Client: The target is the Mlr4354 like protein from Sphingomonadales: MIRAAFLPLALLALSAPVQARDDLGVFSSWAAFRDPGVPRCYAIARPAASGRSADYRPFASIGTWPKRQIRGQIHFRLSRKLASSPRITLAVGDRRFSLVGGGGDAWARDRRMDAAIVAAMRSAGRMTISATDSRNRRFTDRYDLTGAATAMDAATVGCARR

My starting minibinder is: MTLFDRVEEKLKKSDDPYEVAKDLLKNDPEFREFIGFDGDADEASLKAFASYFLRYIFGYDDQ

Modelled complex:
Amino acid sequence: MIRAAFLPLALLALSAPVQARDDLGVFSSWAAFRDPGVPRCYAIARPAASGRSADYRPFASIGTWPKRQIRGQIHFRLSRKLASSPRITLAVGDRRFSLVGGGGDAWARDRRMDAAIVAAMRSAGRMTISATDSRNRRFTDRYDLTGAATAMDAATVGCARR
Amino acid sequence: MTLFDRVEEKLKKSDDPYEVAKDLLKNDPEFREFIGFDGDADEASLKAFASYFLRYIFGYDDQ
Repeated sequence: MIRAAFLPLALLALSAPVQARDDLGVFSSWAAFRDPGVPRCYAIARPAASGRSADYRPFASIGTWPKRQIRGQIHFRLSRKLASSPRITLAVGDRRFSLVGGGGDAWARDRRMDAAIVAAMRSAGRMTISATDSRNRRFTDRYDLTGAATAMDAATVGCARR
Repeated sequence: MTLFDRVEEKLKKSDDPYEVAKDLLKNDPEFREFIGFDGDADEASLKAFASYFLRYIFGYDDQ
């Protein structure tokens, strides 16, 4: 049936309520938005694959924050709730990064790591984030990076001033 | 007034970013959409978000 017929539209609707937000484009698995009410711009995707059970609706986002002159700020909503003192590994192609996080969220340790992750994403086809959940089980969220570089560029340009 | 401005004002009046995040989640529809927690945000996730995200983006210093 058409239950899944609105999956692409639901993906756009999830990422693009029409109130004050501008849709900057959909680039394969990635979308980009300008949100002047915050203000920020961001590239965002849902994972291509996650484990069988989920505590949250996961996503990866790369934010541009003009009021702080921040670009390339990575944020993951994870599919599962993290164990205490989590070890969160992001693999982007051949590069690996140890993220910080808690609950259902993960971030780069600092702006230097953000920049390294973004650079790796521009030349890789896939990234995976892995950790141990609150039930002491391993989980992995996998992202397709097709379109990610273009979406990140659209977000950067969308919040560029002048 | 932007969301950034509203969050910043509340952080100036509070020494607890988790309480600010809870207040915004309850009372600010734009904040709810922005952080991607619907009505299902659990305490651990909101605490982590308040601790890392508000500090990183809004410059709040934990005491």

What is the site like?

Consultant: Target strands present Trp65, Trp107 and a run of glycines, among basic residues such as Lys67, Arg68 and Arg77. The binder meets them with helix 4, the end of helix 3, the intervening loop and its N-terminus. All structures and effects here are computed predictions, with no binding measurements behind them.

Client: What about Ala44→Ser? In binder helix 4, Ala44 grazes target Lys81 and Gly103.

Consultant: The predicted effect is strongly negative. No reliable pose emerges, and such slight original contacts don't explain why.

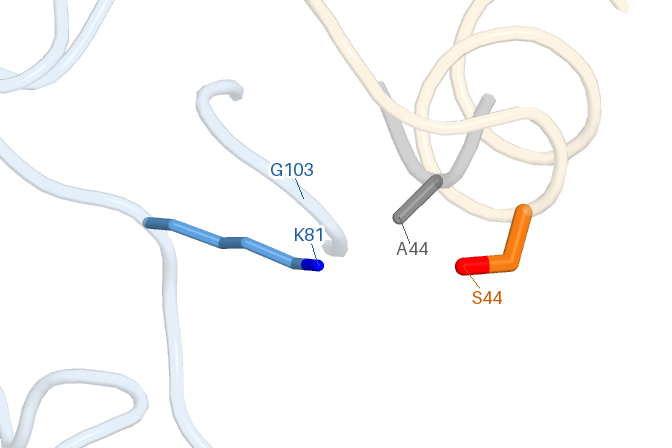
Ala44→Ser near target Lys81 and Gly103, with the old side chain gray, the new one orange and target residues blue. In every panel, a dashed line is a polar contact in that particular model; the text goes by what most predictions agree on, which may be fewer bonds.

Client: Tyr56→Arg, in helix 4? The tyrosine lies against target Gln73 and Arg111 and hydrogen-bonds to Asp114.

Consultant: This is predicted to be advantageous, and becomes the current lead. Arginine hydrogen-bonds to the target backbone at Ala108 and Arg109, probably helped by its reach and multiple donors. Binder Glu8 also gains a salt bridge with target Arg68.

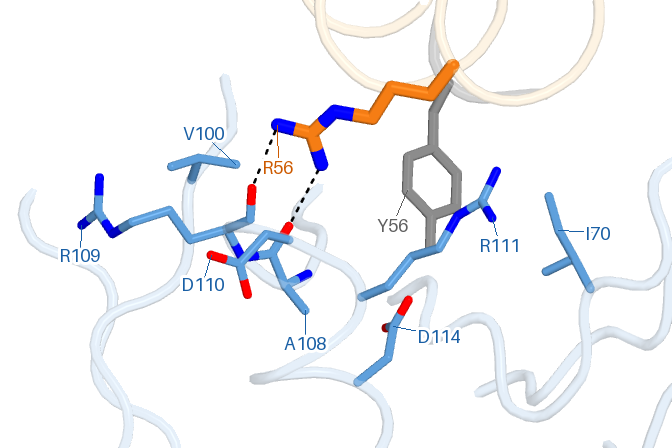
Tyr56→Arg with target Ala108, Arg109, Arg111 and Asp114.

Client: Ala48→Glu? This helix 4 alanine rests on target Gly102 and Trp107.

Consultant: It is predicted to be very damaging, leaving no dependable pose. The snug spot likely has little room for a longer, charged side chain.

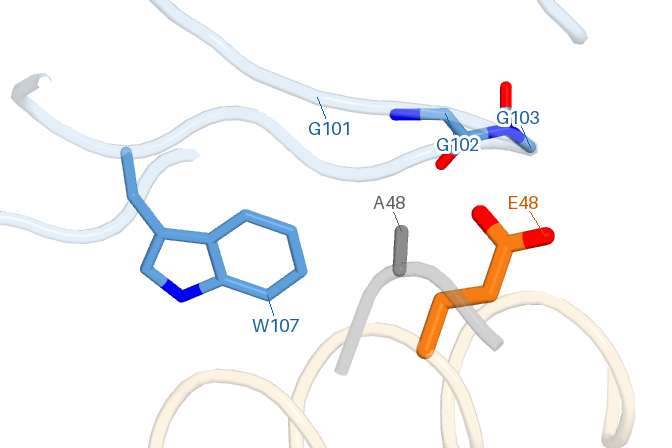
Ala48→Glu with target Gly102 and Trp107.

Client: Ile35→Thr + Ala44→Gly + Ser45→Thr? The Ile35 backbone, in helix 3, bonds to target Arg77. Ala44 brushes target Gly102 and Gly103, and Ser45 bonds to the Gly104 backbone.

Consultant: Together their predicted effect is sharply negative. Those contacts survive, although binder Leu3 loses its backbone bond to target Val38. Glycine and threonine may weaken the helices, but no single change can be blamed.

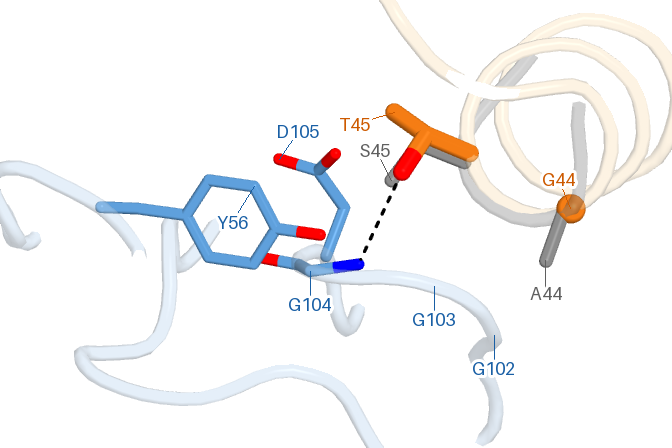
Ser45→Thr + Ala44→Gly with target Gly102, Gly103 and Gly104.

Client: Asp42→Arg? This loop residue just skims target Tyr56, Lys81 and Gly103.

Consultant: The prediction is strongly negative, with no trustworthy pose. A positive charge near target Lys81 is a plausible cause.

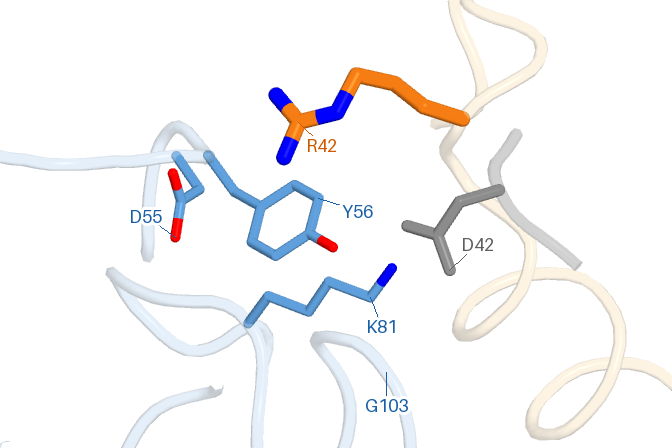
Asp42→Arg laid onto the earlier pose, near target Tyr56 and Lys81.

Client: Leu3→Ser + Glu30→Gln + Ile57→Gln? Leu3, in helix 1, pairs backbones with target Gly37 and Val38, which Glu30 in helix 3 scarcely reaches. Ile57, in helix 4, contacts target Trp65 and Gln73, and its backbone bonds to Arg68.

Consultant: The set is predicted to be highly damaging. The binder shifts, Ser3 and Gln30 hold no lasting contact, and Gln57 lies on target Trp65 and Ile70. Losing hydrophobic side chains and N-terminal backbone pairing may both contribute.

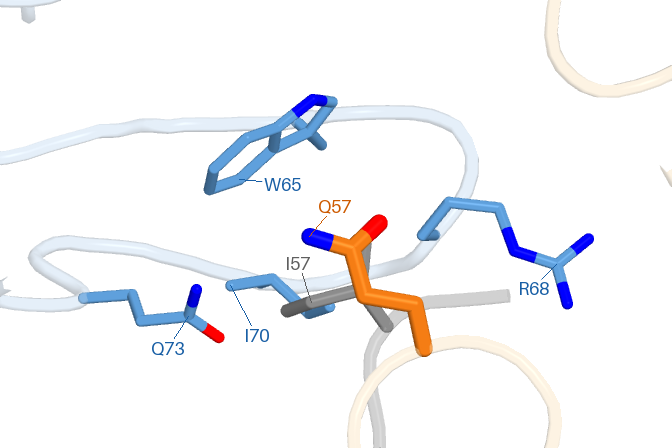
Ile57→Gln with target Trp65, Arg68, Ile70 and Gln73.

Client: Thr2→Asp? That N-terminal threonine sits against target Pro39.

Consultant: A large negative effect is predicted. Aspartate forms a salt bridge with target Lys67, but binder Leu3 and Phe4 lose their backbone bonds to target Gly37 and Val38. The new attraction seems to pull the terminus out of position.

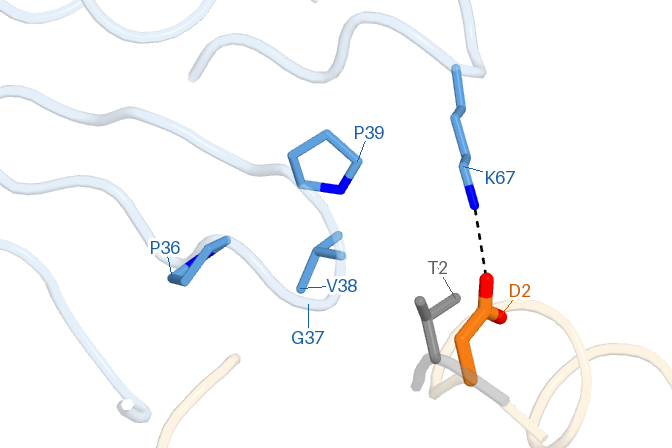
Thr2→Asp with target Gly37, Val38, Pro39 and Lys67.

Client: Phe4→Met + Asp5→Trp + Ser45→Leu? In helix 1, Phe4 pairs with the backbone of target Val38 and contacts Trp65, Lys67 and Arg68, while Asp5 salt-bridges Lys67. Ser45 bonds to target Gly104.

Consultant: These are predicted to be severely damaging, and no convincing pose remains. An aromatic ring, a charge and a hydroxyl are replaced at once, so their shares are unknown.

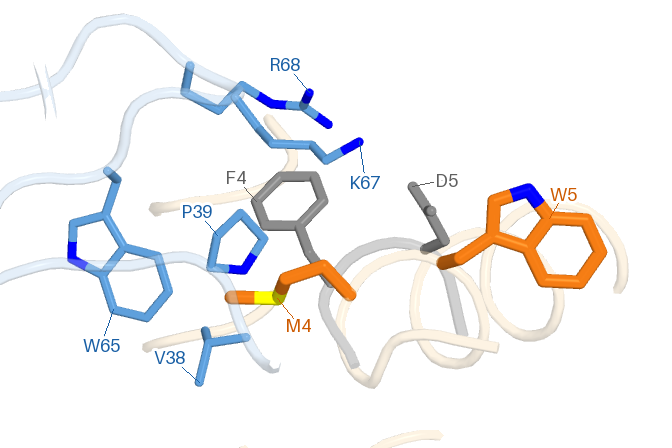
Phe4→Met + Asp5→Trp laid onto the earlier pose, near target Val38, Trp65, Lys67 and Arg68.

Client: Ile57→Tyr? The isoleucine nestles against target Trp65 and Gln73, with its backbone bonded to Arg68.

Consultant: The predicted effect is heavily negative, without a reliable pose. Perhaps the hydroxyl finds no partner in this partly hydrophobic spot.

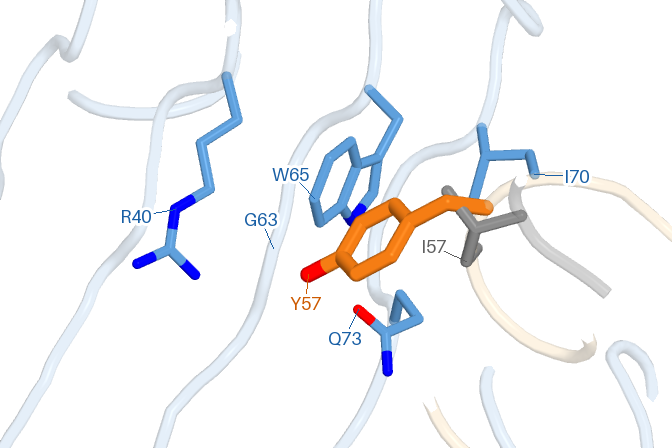
Ile57→Tyr laid onto the earlier pose, near target Trp65, Ile70 and Gln73.

Client: Ala44→Lys, where alanine lightly touches target Gly102 and Gly103?

Consultant: This is predicted to be very damaging, and the pose becomes uncertain. Serine and a combination containing glycine also fare badly, so alanine may offer the needed mix of small size and helix preference.

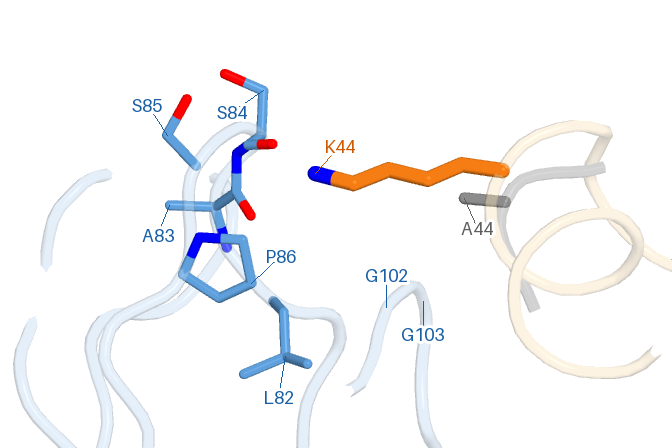
Ala44→Lys laid onto the earlier pose, near target Gly102 and Gly103.

Client: Ala48→Phe, at the contact with target Gly102 and Trp107?

Consultant: Its predicted effect is strongly negative. The ring finds no stable contact, and binder Ile35 loses its bond to target Arg77. As with glutamate, bulk probably keeps the helix from settling.

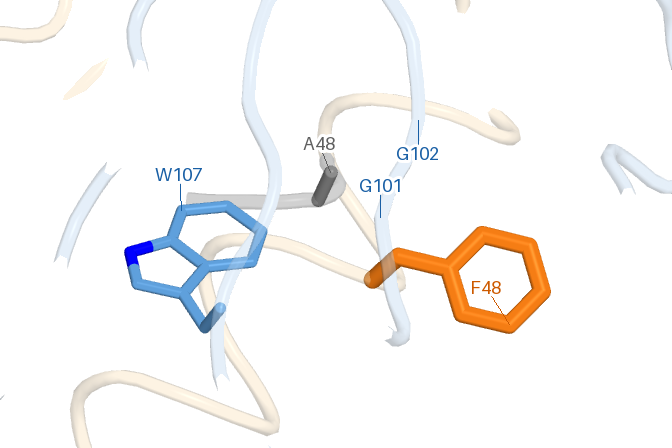
Ala48→Phe with target Gly101, Gly102 and Trp107.

Client: Leu3→Val + Gly36→Phe + Ile57→Phe? Leu3 holds target Gly37 and Val38, the backbone of loop residue Gly36 bonds to Arg77, and Ile57 contacts Trp65, Gln73 and Arg68.

Consultant: The combination is predicted to be advantageous and becomes the current lead. The pose shifts: Phe36 covers target Arg40, Tyr42 and Phe59, Phe57 adds Ile70 to the old contacts, and Val3 only brushes Gly37. Binder Arg56 now salt-bridges target Asp114. Added aromatic packing is the likely benefit, though no change is isolated.

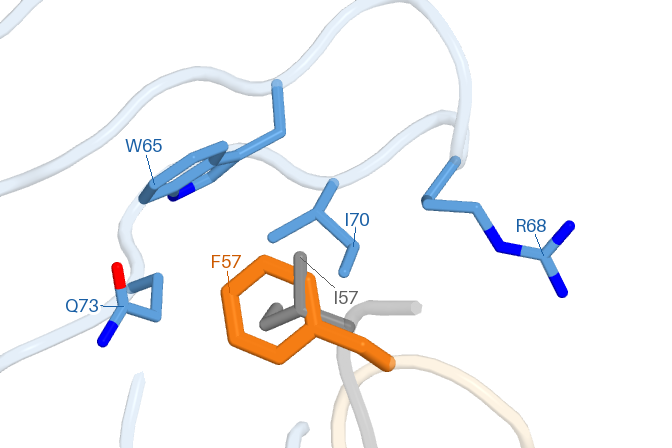
Ile57→Phe with target Trp65, Arg68, Ile70 and Gln73.

Client: Asp40→His + Ala48→Phe + Arg56→Ser? Loop residue Asp40 salt-bridges target Lys81, Ala48 rests on Gly102, and Arg56 lies along Arg111 while pairing with Asp114.

Consultant: The predicted effect is deeply negative. The binder moves, and its Phe37 takes over the patch that Phe36 covered. His40 reaches target Tyr56 and Arg77, Phe48 meets Gly101, Gly102 and Trp107, and Ser56 grazes Ile70. Lost salt bridges and added bulk could each be responsible.

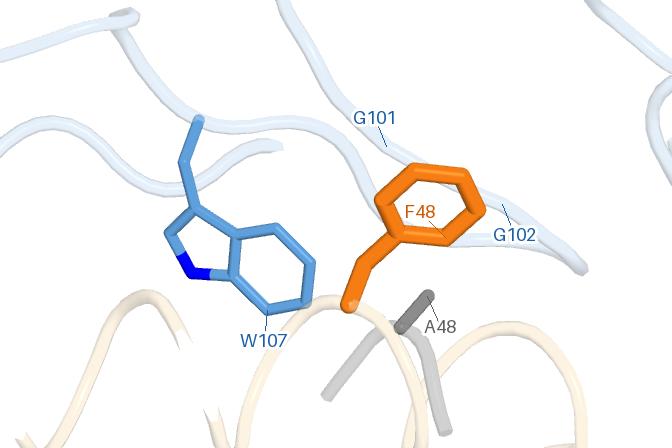
Ala48→Phe with target Gly101, Gly102 and Trp107.

Client: Tyr52→His? This helix 4 tyrosine bonds to target Gln73 and leans on Trp107.

Consultant: That is predicted to be damaging. Histidine keeps both contacts and adds a hydrogen bond to target Trp107, but binder Phe57 loses touch with target Gln73. The smaller ring may fill the space less well.

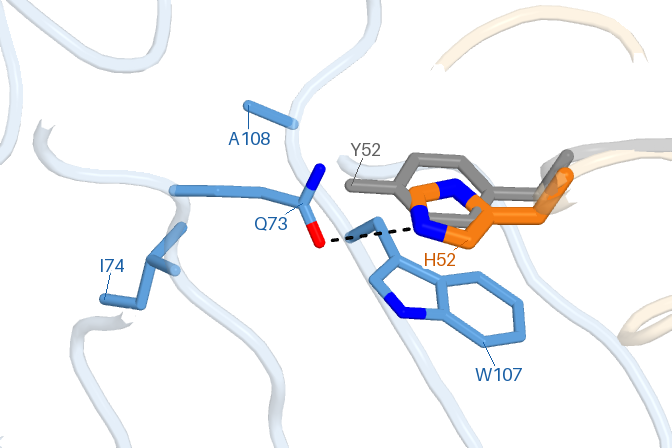
Tyr52→His with target Gln73 and Trp107.

Client: Phe34→Met, in helix 3? Phe34 contacts target Val38 and Trp65, and its backbone bonds to Arg40.

Consultant: The predicted effect is positive, making this the current lead. Methionine keeps those contacts, while binder Thr2 engages target Val38 and Pro39, and Val3 pairs with the Gly37 backbone. A flexible side chain may let the N-terminus seat better.

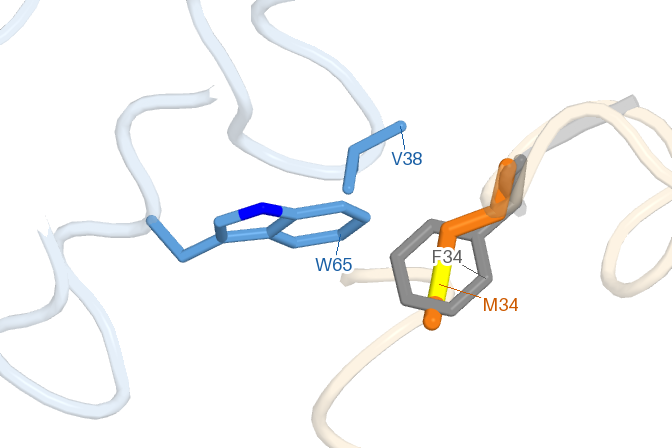
Phe34→Met with target Val38 and Trp65.

Client: Thr2→Glu + Phe36→Tyr + Arg56→Asp? Thr2 holds target Val38 and Pro39, and Phe36 covers Arg40, Tyr42, Phe59 and Ser61. Arg56 pairs with target Asp114 beside the like-charged Arg111.

Consultant: This design is predicted to be highly damaging. Glu2 turns to target Lys67 and the N-terminal backbone pairing goes, echoing Thr2→Asp. Tyr36 retains only target Arg40 and Phe59. Asp56 bonds to target Gln73 but sits near Asp114, which probably repels it. Any of these could contribute.

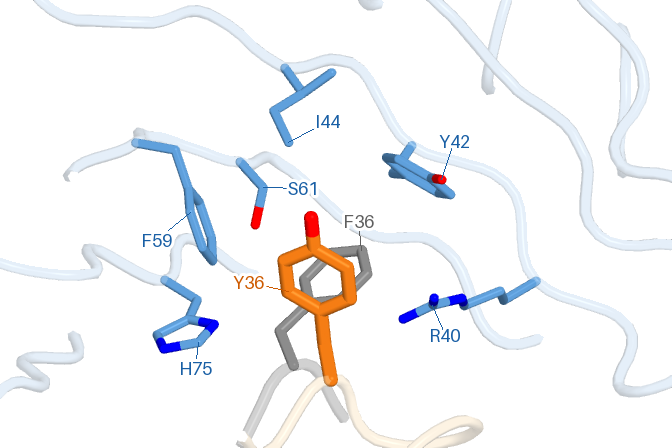
Phe36→Tyr with target Arg40, Tyr42, Phe59 and Ser61.

Client: Tyr52→Gln, at the contact with target Gln73 and Trp107?

Consultant: The predicted effect is strongly negative. Glutamine still touches target Trp107 but loses the Gln73 bond. Taken with histidine, this suggests that a large ring with a polar tip fits best.

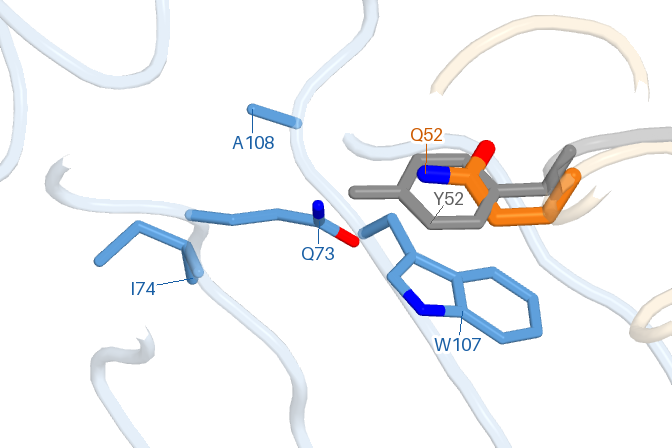
Tyr52→Gln with target Gln73 and Trp107.

Client: Which design is best overall?

Consultant: The one carrying Leu3→Val + Phe34→Met + Gly36→Phe + Tyr56→Arg + Ile57→Phe. It is predicted to be far better than the start, with a confidently modelled interface: MTVFDRVEEKLKKSDDPYEVAKDLLKNDPEFREMIFFDGDADEASLKAFASYFLRRFFGYDDQ

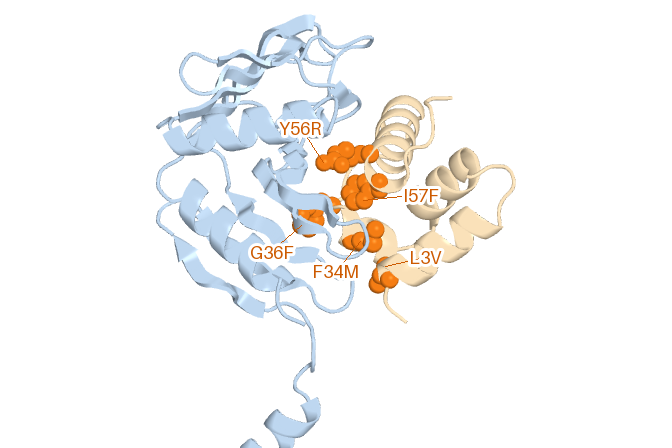
The final complex, with the target pale blue, the binder pale orange and side chains that differ from the start as orange spheres.

Client: So what does this target want?

Consultant: The predictions favor hydrophobic packing bordered by polar contacts. Binder Phe4, Met34 and Phe57 gather around target Trp65, while binder Ala48, Phe49 and Tyr52 meet target Trp107. Binder Phe36 covers target Tyr42 and Phe59, though the support for Phe36 and Phe57 comes from a combined change.

At the edges, they favor binder Arg56 near target Asp114, and acidic binder residues at 5, 8, 40 and 42 facing target Lys67, Arg68 and Lys81. Binder Thr2 appears to help keep the N-terminal backbone paired with target Gly37 and Val38.

In the binder, the predictions argue against an acid at 2, arginine at 42, replacing alanine at 44 or 48, a smaller side chain at 52, and tyrosine at 57.